User: The target is a Cyanovirin-N domain-containing protein from Ceratocystis.

Target sequence: MRFNSFAFWFSSSIPPALGVLGRPVIDRGDMAIVASYYPCHHYYLDSDSDGILWSTCPDIDEKEAFSSLDLNRCLINKGGKLEYIDGGGDAMQTCSDCSLAEAEGYYPRIKCQCRTGDDDDTKKTTLDLMEQLYNSNGHLACYWAIGDRQRERR

Starting minibinder: NNMSIEEYINVLIGKIVQRLFMFAMKGQISEEQYEEMKKILKELRKKFEGDQEILVIILEGILELAQEGNVEGLKKLFDFLKEMLSQ

Structure prediction before any mutation:
Amino acid sequence: MRFNSFAFWFSSSIPPALGVLGRPVIDRGDMAIVASYYPCHHYYLDSDSDGILWSTCPDIDEKEAFSSLDLNRCLINKGGKLEYIDGGGDAMQTCSDCSLAEAEGYYPRIKCQCRTGDDDDTKKTTLDLMEQLYNSNGHLACYWAIGDRQRERR
Amino acid sequence: NNMSIEEYINVLIGKIVQRLFMFAMKGQISEEQYEEMKKILKELRKKFEGDQEILVIILEGILELAQEGNVEGLKKLFDFLKEMLSQ
Repeated sequence: MRFNSFAFWFSSSIPPALGVLGRPVIDRGDMAIVASYYPCHHYYLDSDSDGILWSTCPDIDEKEAFSSLDLNRCLINKGGKLEYIDGGGDAMQTCSDCSLAEAEGYYPRIKCQCRTGDDDDTKKTTLDLMEQLYNSNGHLACYWAIGDRQRERR
Repeated sequence: NNMSIEEYINVLIGKIVQRLFMFAMKGQISEEQYEEMKKILKELRKKFEGDQEILVIILEGILELAQEGNVEGLKKLFDFLKEMLSQ
């Protein structure tokens, strides 16, 4: 086994040696600590939604804001695989049964059943939302799609 | 649509912080470095609130290095920015 293999880091459990090796230690404390590591937190995806992702995003004054983003504005289904696309690709027209993988509000990974073609064949696909999601002053955003800011969740 | 300079700064900072967070998750920077870099971004925003065009130039340079994955260039740039802010 190679020393410092990144594959070990992707395991379903966080090994005790991560902090010892100088790698970041993910503190799962209160919302203020989460904002320190990832600007938005406590992600929620209603299984009945058309791909509306909700999150709590601190604004420039560090006040928490509720924000929603239509993932159709930044995701596409390419042959059964979820991918990012600037300008959006309406992935939710051909993907269903979507949920947040690992069920943690600090690490947004989406999984869906997506059609592979014109027939009813689907396959399970996952996408790490962390790569393109960011916080624009209390607005959950991707690329140039700036989500809505709301005082209350719907 | 027409994005204000303030909105554009929010986008730039948001994209930068997201990239820095990913570097920290991959162990390319320490947790302490990540927190320090975020602190420097907040100080830059305050220092240049009257000179937002200059702030945009600085933030675009930071984002370019972050998007290239140039972690060592980012560390050097943040060291320079820290020294500049102490003046």

Every structure and binding outcome here is computed rather than measured.

True or false: the binder with p.Val17Trp, p.Phe21Asp, p.Ser30Asn and p.Glu35Asn is predicted to bind less tightly than the starting reference.

Reply: Probably true. The pose shifts, and in binder helix 1, Trp17 packs on target Tyr37 while Asp21 meets target Pro39. Losing Phe21's greasy contact with target Met130 may outweigh those gains. Neither new asparagine holds a steady contact.

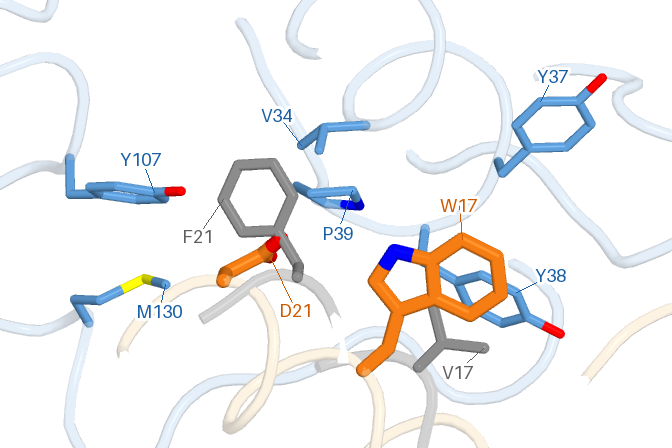
Edits p.Phe21Asp and p.Val17Trp (old side chains gray, new orange) near target Tyr37, Pro39 and Met130 (blue). Only one of the repeated predictions is pictured each time, with dashes for its possible hydrogen bonds; the text follows the consensus of the predictions, so the two can differ.

User: After p.Glu6Phe, p.Lys15Arg, p.Phe21His and p.Lys26Arg, how well is the binder expected to bind?

Reply: Less well, with no reliable pose. In the reference, binder Lys15 lies against target Tyr134, while Glu6 and Lys26 lack steady contacts. The more polar His21 may suit target Met130 poorly, though no edit is isolated.

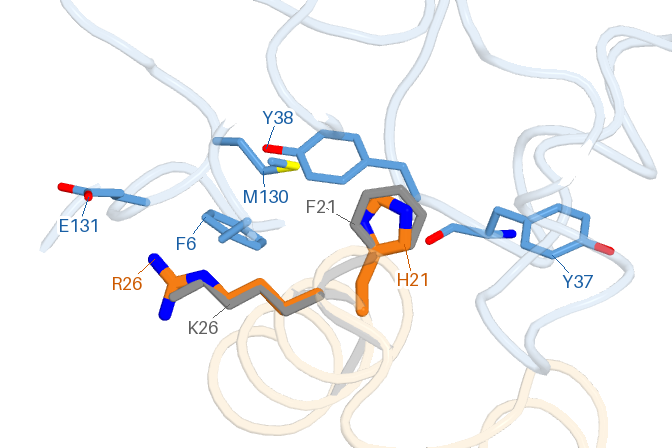
Edits p.Phe21His and p.Lys26Arg, overlaid on the earlier pose, near target Tyr37, Met130 and Glu131.

User: In the model, do p.Gln18Met, p.Lys26Thr, p.Tyr34Phe and p.Lys38Tyr tighten or loosen the complex?

Reply: They loosen it greatly, leaving the pose uncertain. Binder Gln18 hydrogen-bonds to the backbone of target Met130, which methionine's side chain is ill equipped to do. The helix 2 edits at 34 and 38, beside target Tyr37 and Ser36, may also contribute.

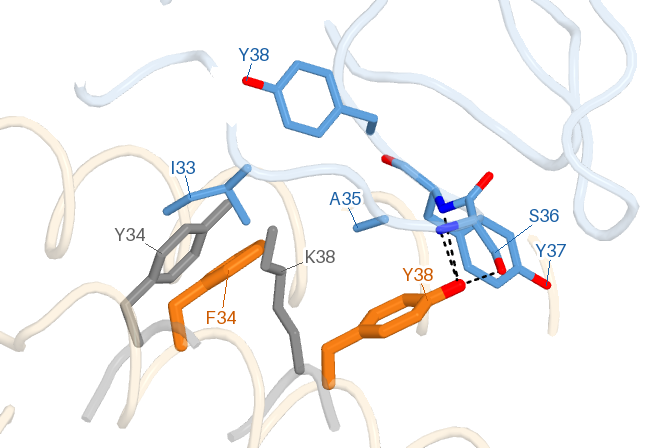
Edits p.Lys38Tyr and p.Tyr34Phe near target Ser36, Tyr37 and Tyr38.

User: Describe the change in predicted affinity from p.Asn10Phe and p.Gln18Glu.

Reply: It falls, and no dependable pose emerges. Glutamate keeps the shape of binder Gln18 but cannot donate a hydrogen bond to a backbone carbonyl. Phe10 also replaces a small polar neighbour of target Asn137 with a bulky ring.

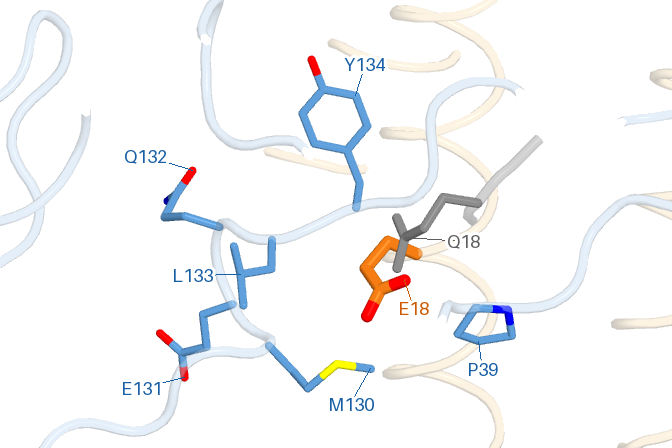
Edit p.Gln18Glu near target Met130, Glu131 and Tyr134.

User: Classify the predicted effect of p.Phe21Gln and p.Met25Glu on binding: increased, decreased or unchanged.

Reply: Sharply decreased, with the binder's placement unresolved. Its Phe21 and Met25 rest on target Met130 and Trp9, respectively, so making both polar plausibly removes too much hydrophobic contact.

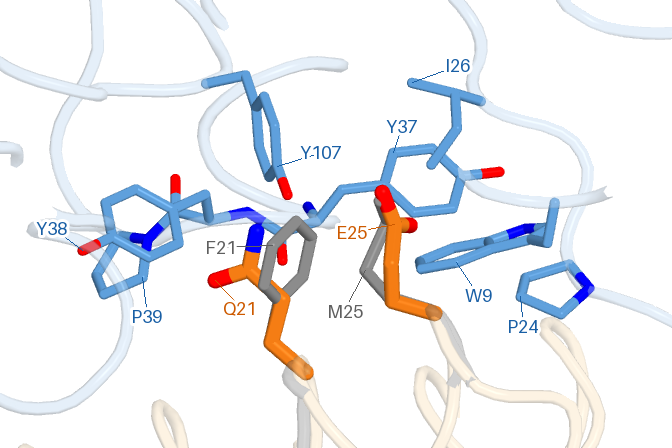
Edits p.Phe21Gln and p.Met25Glu, overlaid on the earlier pose, near target Trp9, Tyr37 and Pro39.

User: If the reference acquires p.Val11Ile and p.Met22Tyr, which way does predicted binding move?

Reply: Downward, without a trustworthy pose. Binder Val11 sits against target Tyr134 and Trp144, and Met22 against target Met130 and Glu131. Both replacements are larger and may crowd those sites.

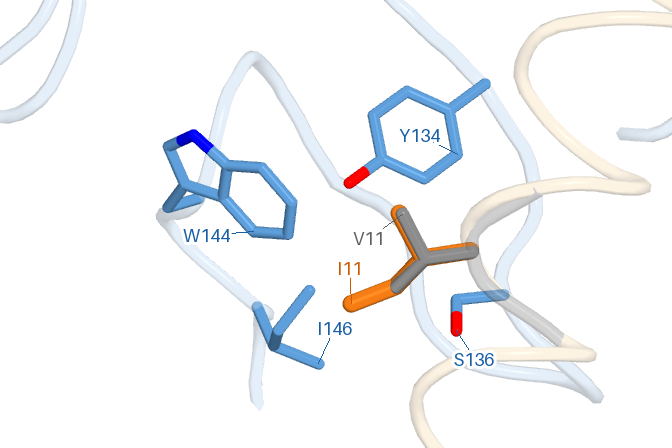
Edit p.Val11Ile, overlaid on the earlier pose, near target Tyr134 and Trp144.

User: True or false: the p.Asn10Leu and p.Phe21Glu variant is predicted to bind less tightly than the reference.

Reply: True, by a wide margin, and its pose is unclear. Binder Glu21 would put a charge by nonpolar target Met130, while Leu10 offers target Asn137 no polar partner. Either mismatch could be responsible.

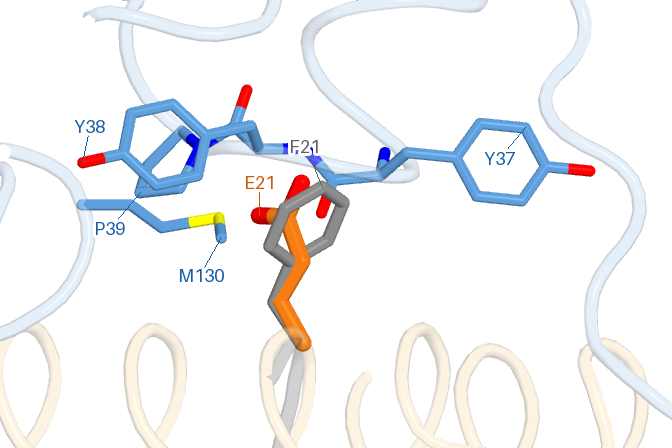
Edit p.Phe21Glu, overlaid on the earlier pose, near target Pro39 and Met130.

User: After p.Phe21Glu, p.Met22Arg, p.Glu35Lys and p.Lys42Arg, what does the model expect of binding?

Reply: Weaker binding, with no settled pose. Both binder residues covering target Met130, Phe21 and Met22, become charged, a likely cost. In helix 2, Glu35 only grazes target Ser36, and Lys42 has no steady contact to lose.

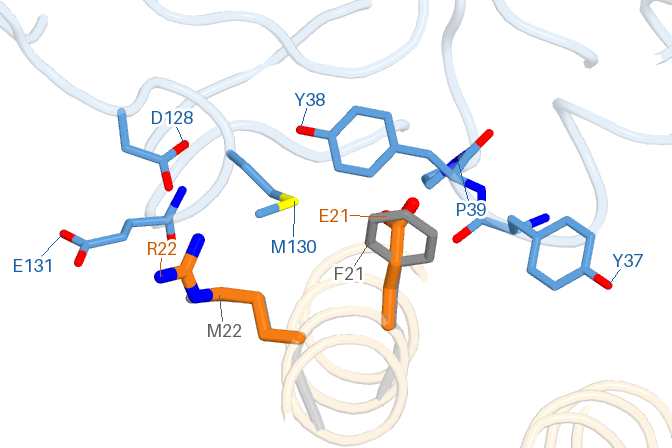
Edits p.Phe21Glu and p.Met22Arg, overlaid on the earlier pose, near target Met130 and Glu131.

User: Do p.Lys15Glu, p.Phe21Leu, p.Lys26Ser and p.Glu35Pro tighten or loosen the modelled complex?

Reply: They loosen it severely, and no convincing pose remains. Binder Glu15 reverses the charge beside target Tyr134, Leu21 offers target Met130 less surface, and Pro35 may disrupt helix 2. Their effects cannot be separated.

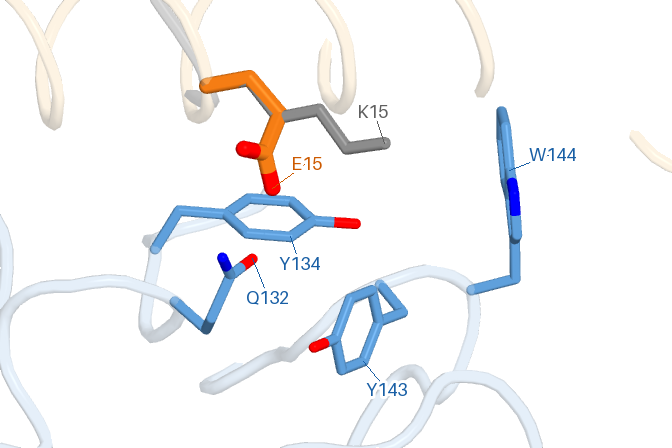
Edit p.Lys15Glu, overlaid on the earlier pose, near target Tyr134, Tyr143 and Trp144.

User: What happens to predicted affinity with p.Gly14Val, p.Lys26Glu, p.Glu35Arg and p.Arg45Met?

Reply: It falls steeply, leaving the pose in doubt. Binder Gly14 skims target Tyr134 and Asn135, so a side chain there may push helix 1 away. Replacing binder Arg45 could also disturb packing on target Ile60.

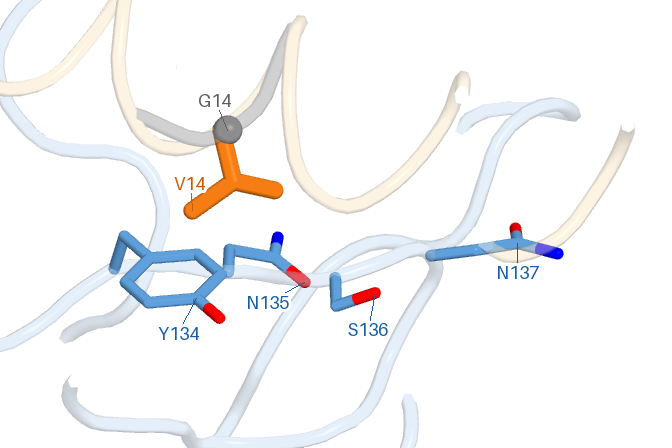
Edit p.Gly14Val, overlaid on the earlier pose, near target Tyr134 and Asn135.

User: With p.Val11Ile and p.Lys26Asp, is predicted binding increased, decreased or unchanged?

Reply: Decreased, again without a reliable pose. Binder Lys26 has no steady contact, which casts suspicion on the larger Ile11 beside target Tyr134 and Trp144, although the charge reversal could matter too.

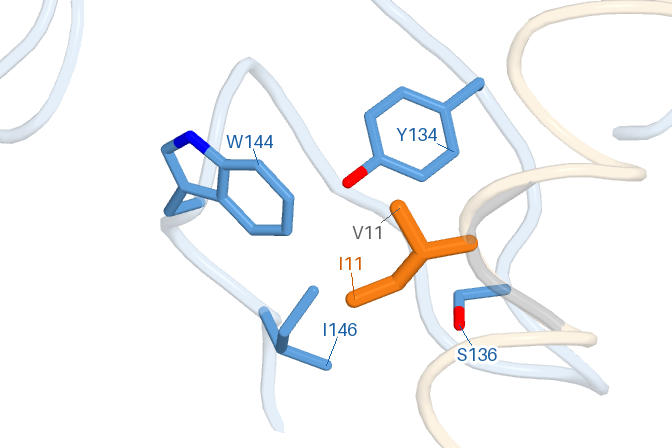
Edit p.Val11Ile, overlaid on the earlier pose, near target Tyr134, Trp144 and Ile146.

User: If the reference acquires p.Asn10Asp, p.Ala24Glu, p.Met25Arg and p.Glu31Gln, where does predicted binding go?

Reply: Strongly upward, and this variant becomes the reference. In a shifted pose, binder Asp10, a good acceptor, hydrogen-bonds to target Asn137. Binder Lys15 gains a hydrogen bond to the backbone of target Tyr143 and packing on target Trp144. Glu24, Arg25 and Gln31 make no steady contacts, so target Trp9 loses its partner. The new bonds may explain the gain, but no single edit can take credit.

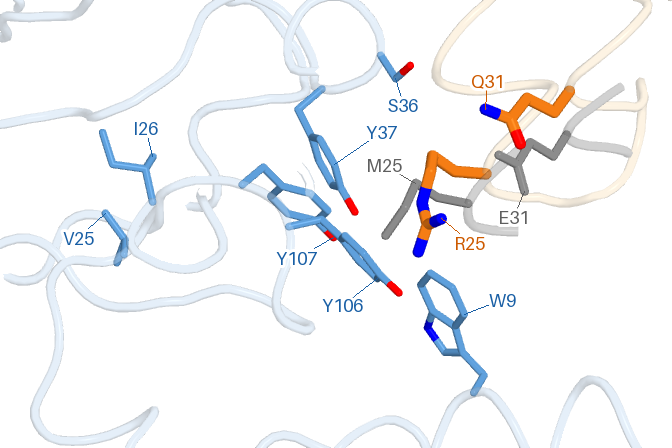
Edits p.Met25Arg and p.Glu31Gln near target Trp9, Tyr37 and Tyr107.

User: True or false: the p.Lys15Ile and p.Gln18Leu variant is predicted to bind less tightly than this reference.

Reply: True, far less tightly. The pose shifts and both binder residues still pack, but Ile15 loses the hydrogen bond to target Tyr143's backbone, and Leu18 loses those to the backbones of target Met130 and Glu131. Hydrophobic contact apparently cannot replace these donors.

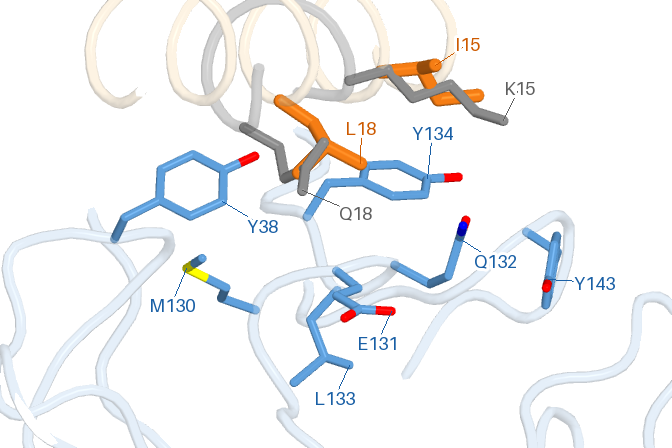
Edits p.Gln18Leu and p.Lys15Ile near target Met130, Glu131, Tyr134 and Tyr143.

User: After p.Val11Ile, p.Arg19Leu, p.Phe21Met and p.Glu35Asp, how well is it expected to bind?

Reply: Less well. Binder Ile11 keeps valine's packing but loses a backbone hydrogen bond to target Ser136, and Lys15 lets go of target Tyr143 and Trp144, perhaps because the pose shifts. Met21 still covers target Met130, while Leu19 and Asp35 lack steady contacts.

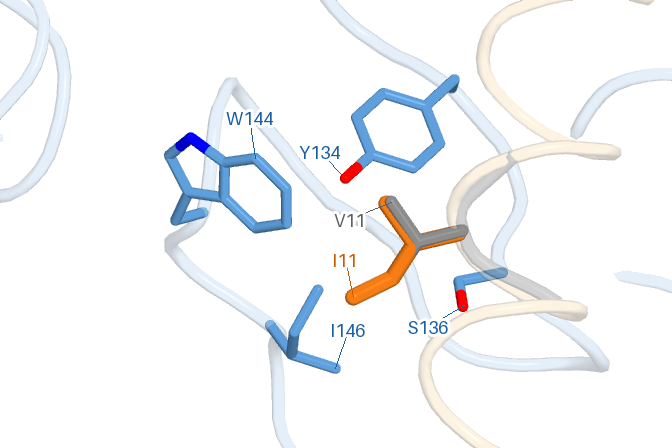
Edit p.Val11Ile, with the old binder overlaid on the new pose, near target Tyr134, Ser136 and Trp144.

User: In the model, do p.Gly14Trp and p.Phe21Tyr tighten or loosen the complex?

Reply: They loosen it. Binder Trp14 packs widely, including on target Met130, Leu133 and Tyr134, but in a different pose, where Tyr21 leaves target Met130 for Pro39 and His41. The bulk at 14 may force a less favorable arrangement.

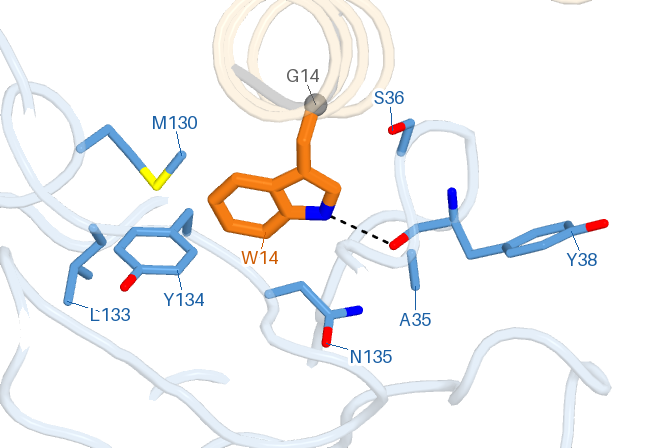
Edit p.Gly14Trp, with the old binder overlaid on the new pose, near target Tyr38, Met130 and Tyr134.

User: Describe the change in predicted affinity from p.Lys38Leu and p.Leu81Tyr.

Reply: It rises, and both edits join the reference. Binder Lys38 only brushes target Ala35, whereas Leu38 packs on target Val34 and Tyr38, a plausible hydrophobic match. As the pose shifts, binder Ile13 gains target Tyr37, and Phe21 trades target Tyr38 for Pro39. Tyr81, in helix 4, has no steady contact, though an indirect effect is possible.

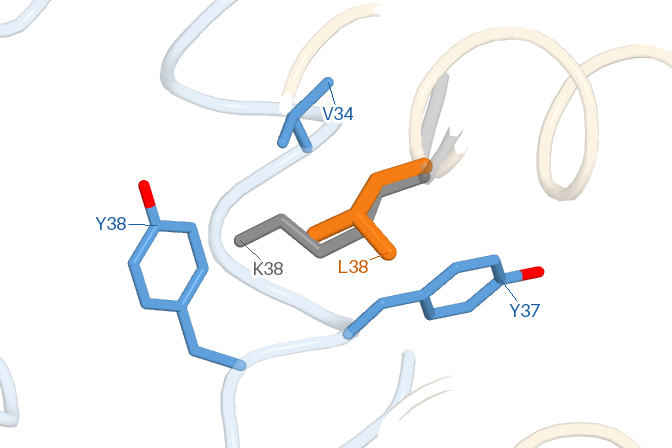
Edit p.Lys38Leu, with the old binder overlaid on the new pose, near target Val34, Tyr37 and Tyr38.

User: Which design is best overall, and what does this target want?

Reply: That last variant, carrying p.Asn10Asp, p.Ala24Glu, p.Met25Arg, p.Glu31Gln, p.Lys38Leu and p.Leu81Tyr, has a confidently modelled interface and is predicted to bind far better than the start.

Final sequence: NNMSIEEYIDVLIGKIVQRLFMFERKGQISQEQYEEMLKILKELRKKFEGDQEILVIILEGILELAQEGNVEGLKKLFDFYKEMLSQ

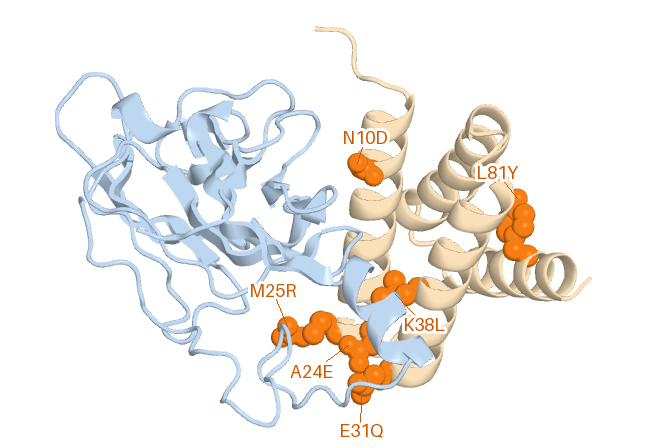
The final complex, target pale blue and binder pale orange, with side chains differing from the start as orange spheres.

The predictions favor hydrogen-bonding side chains along binder helix 1: Asp10 for target Asn137, Lys15 for target Tyr143's backbone, and Gln18 for the backbones of target Met130 and Glu131. In the final model, binder Arg19 and Glu24 add salt bridges to target Glu131 and Arg23, respectively.

They also favor well-fitted hydrophobic residues: binder Tyr8 and Val11 on target Trp144, Ile13 and Val17 on target Tyr37, Phe21 and Met22 on target Met130, and Leu38 on target Val34 and Tyr38.

Although edits always come in groups, the predictions argue against enlarging binder Val11 or Gly14, losing the donors at 15 and 18, and replacing Phe21, particularly with a polar or charged residue.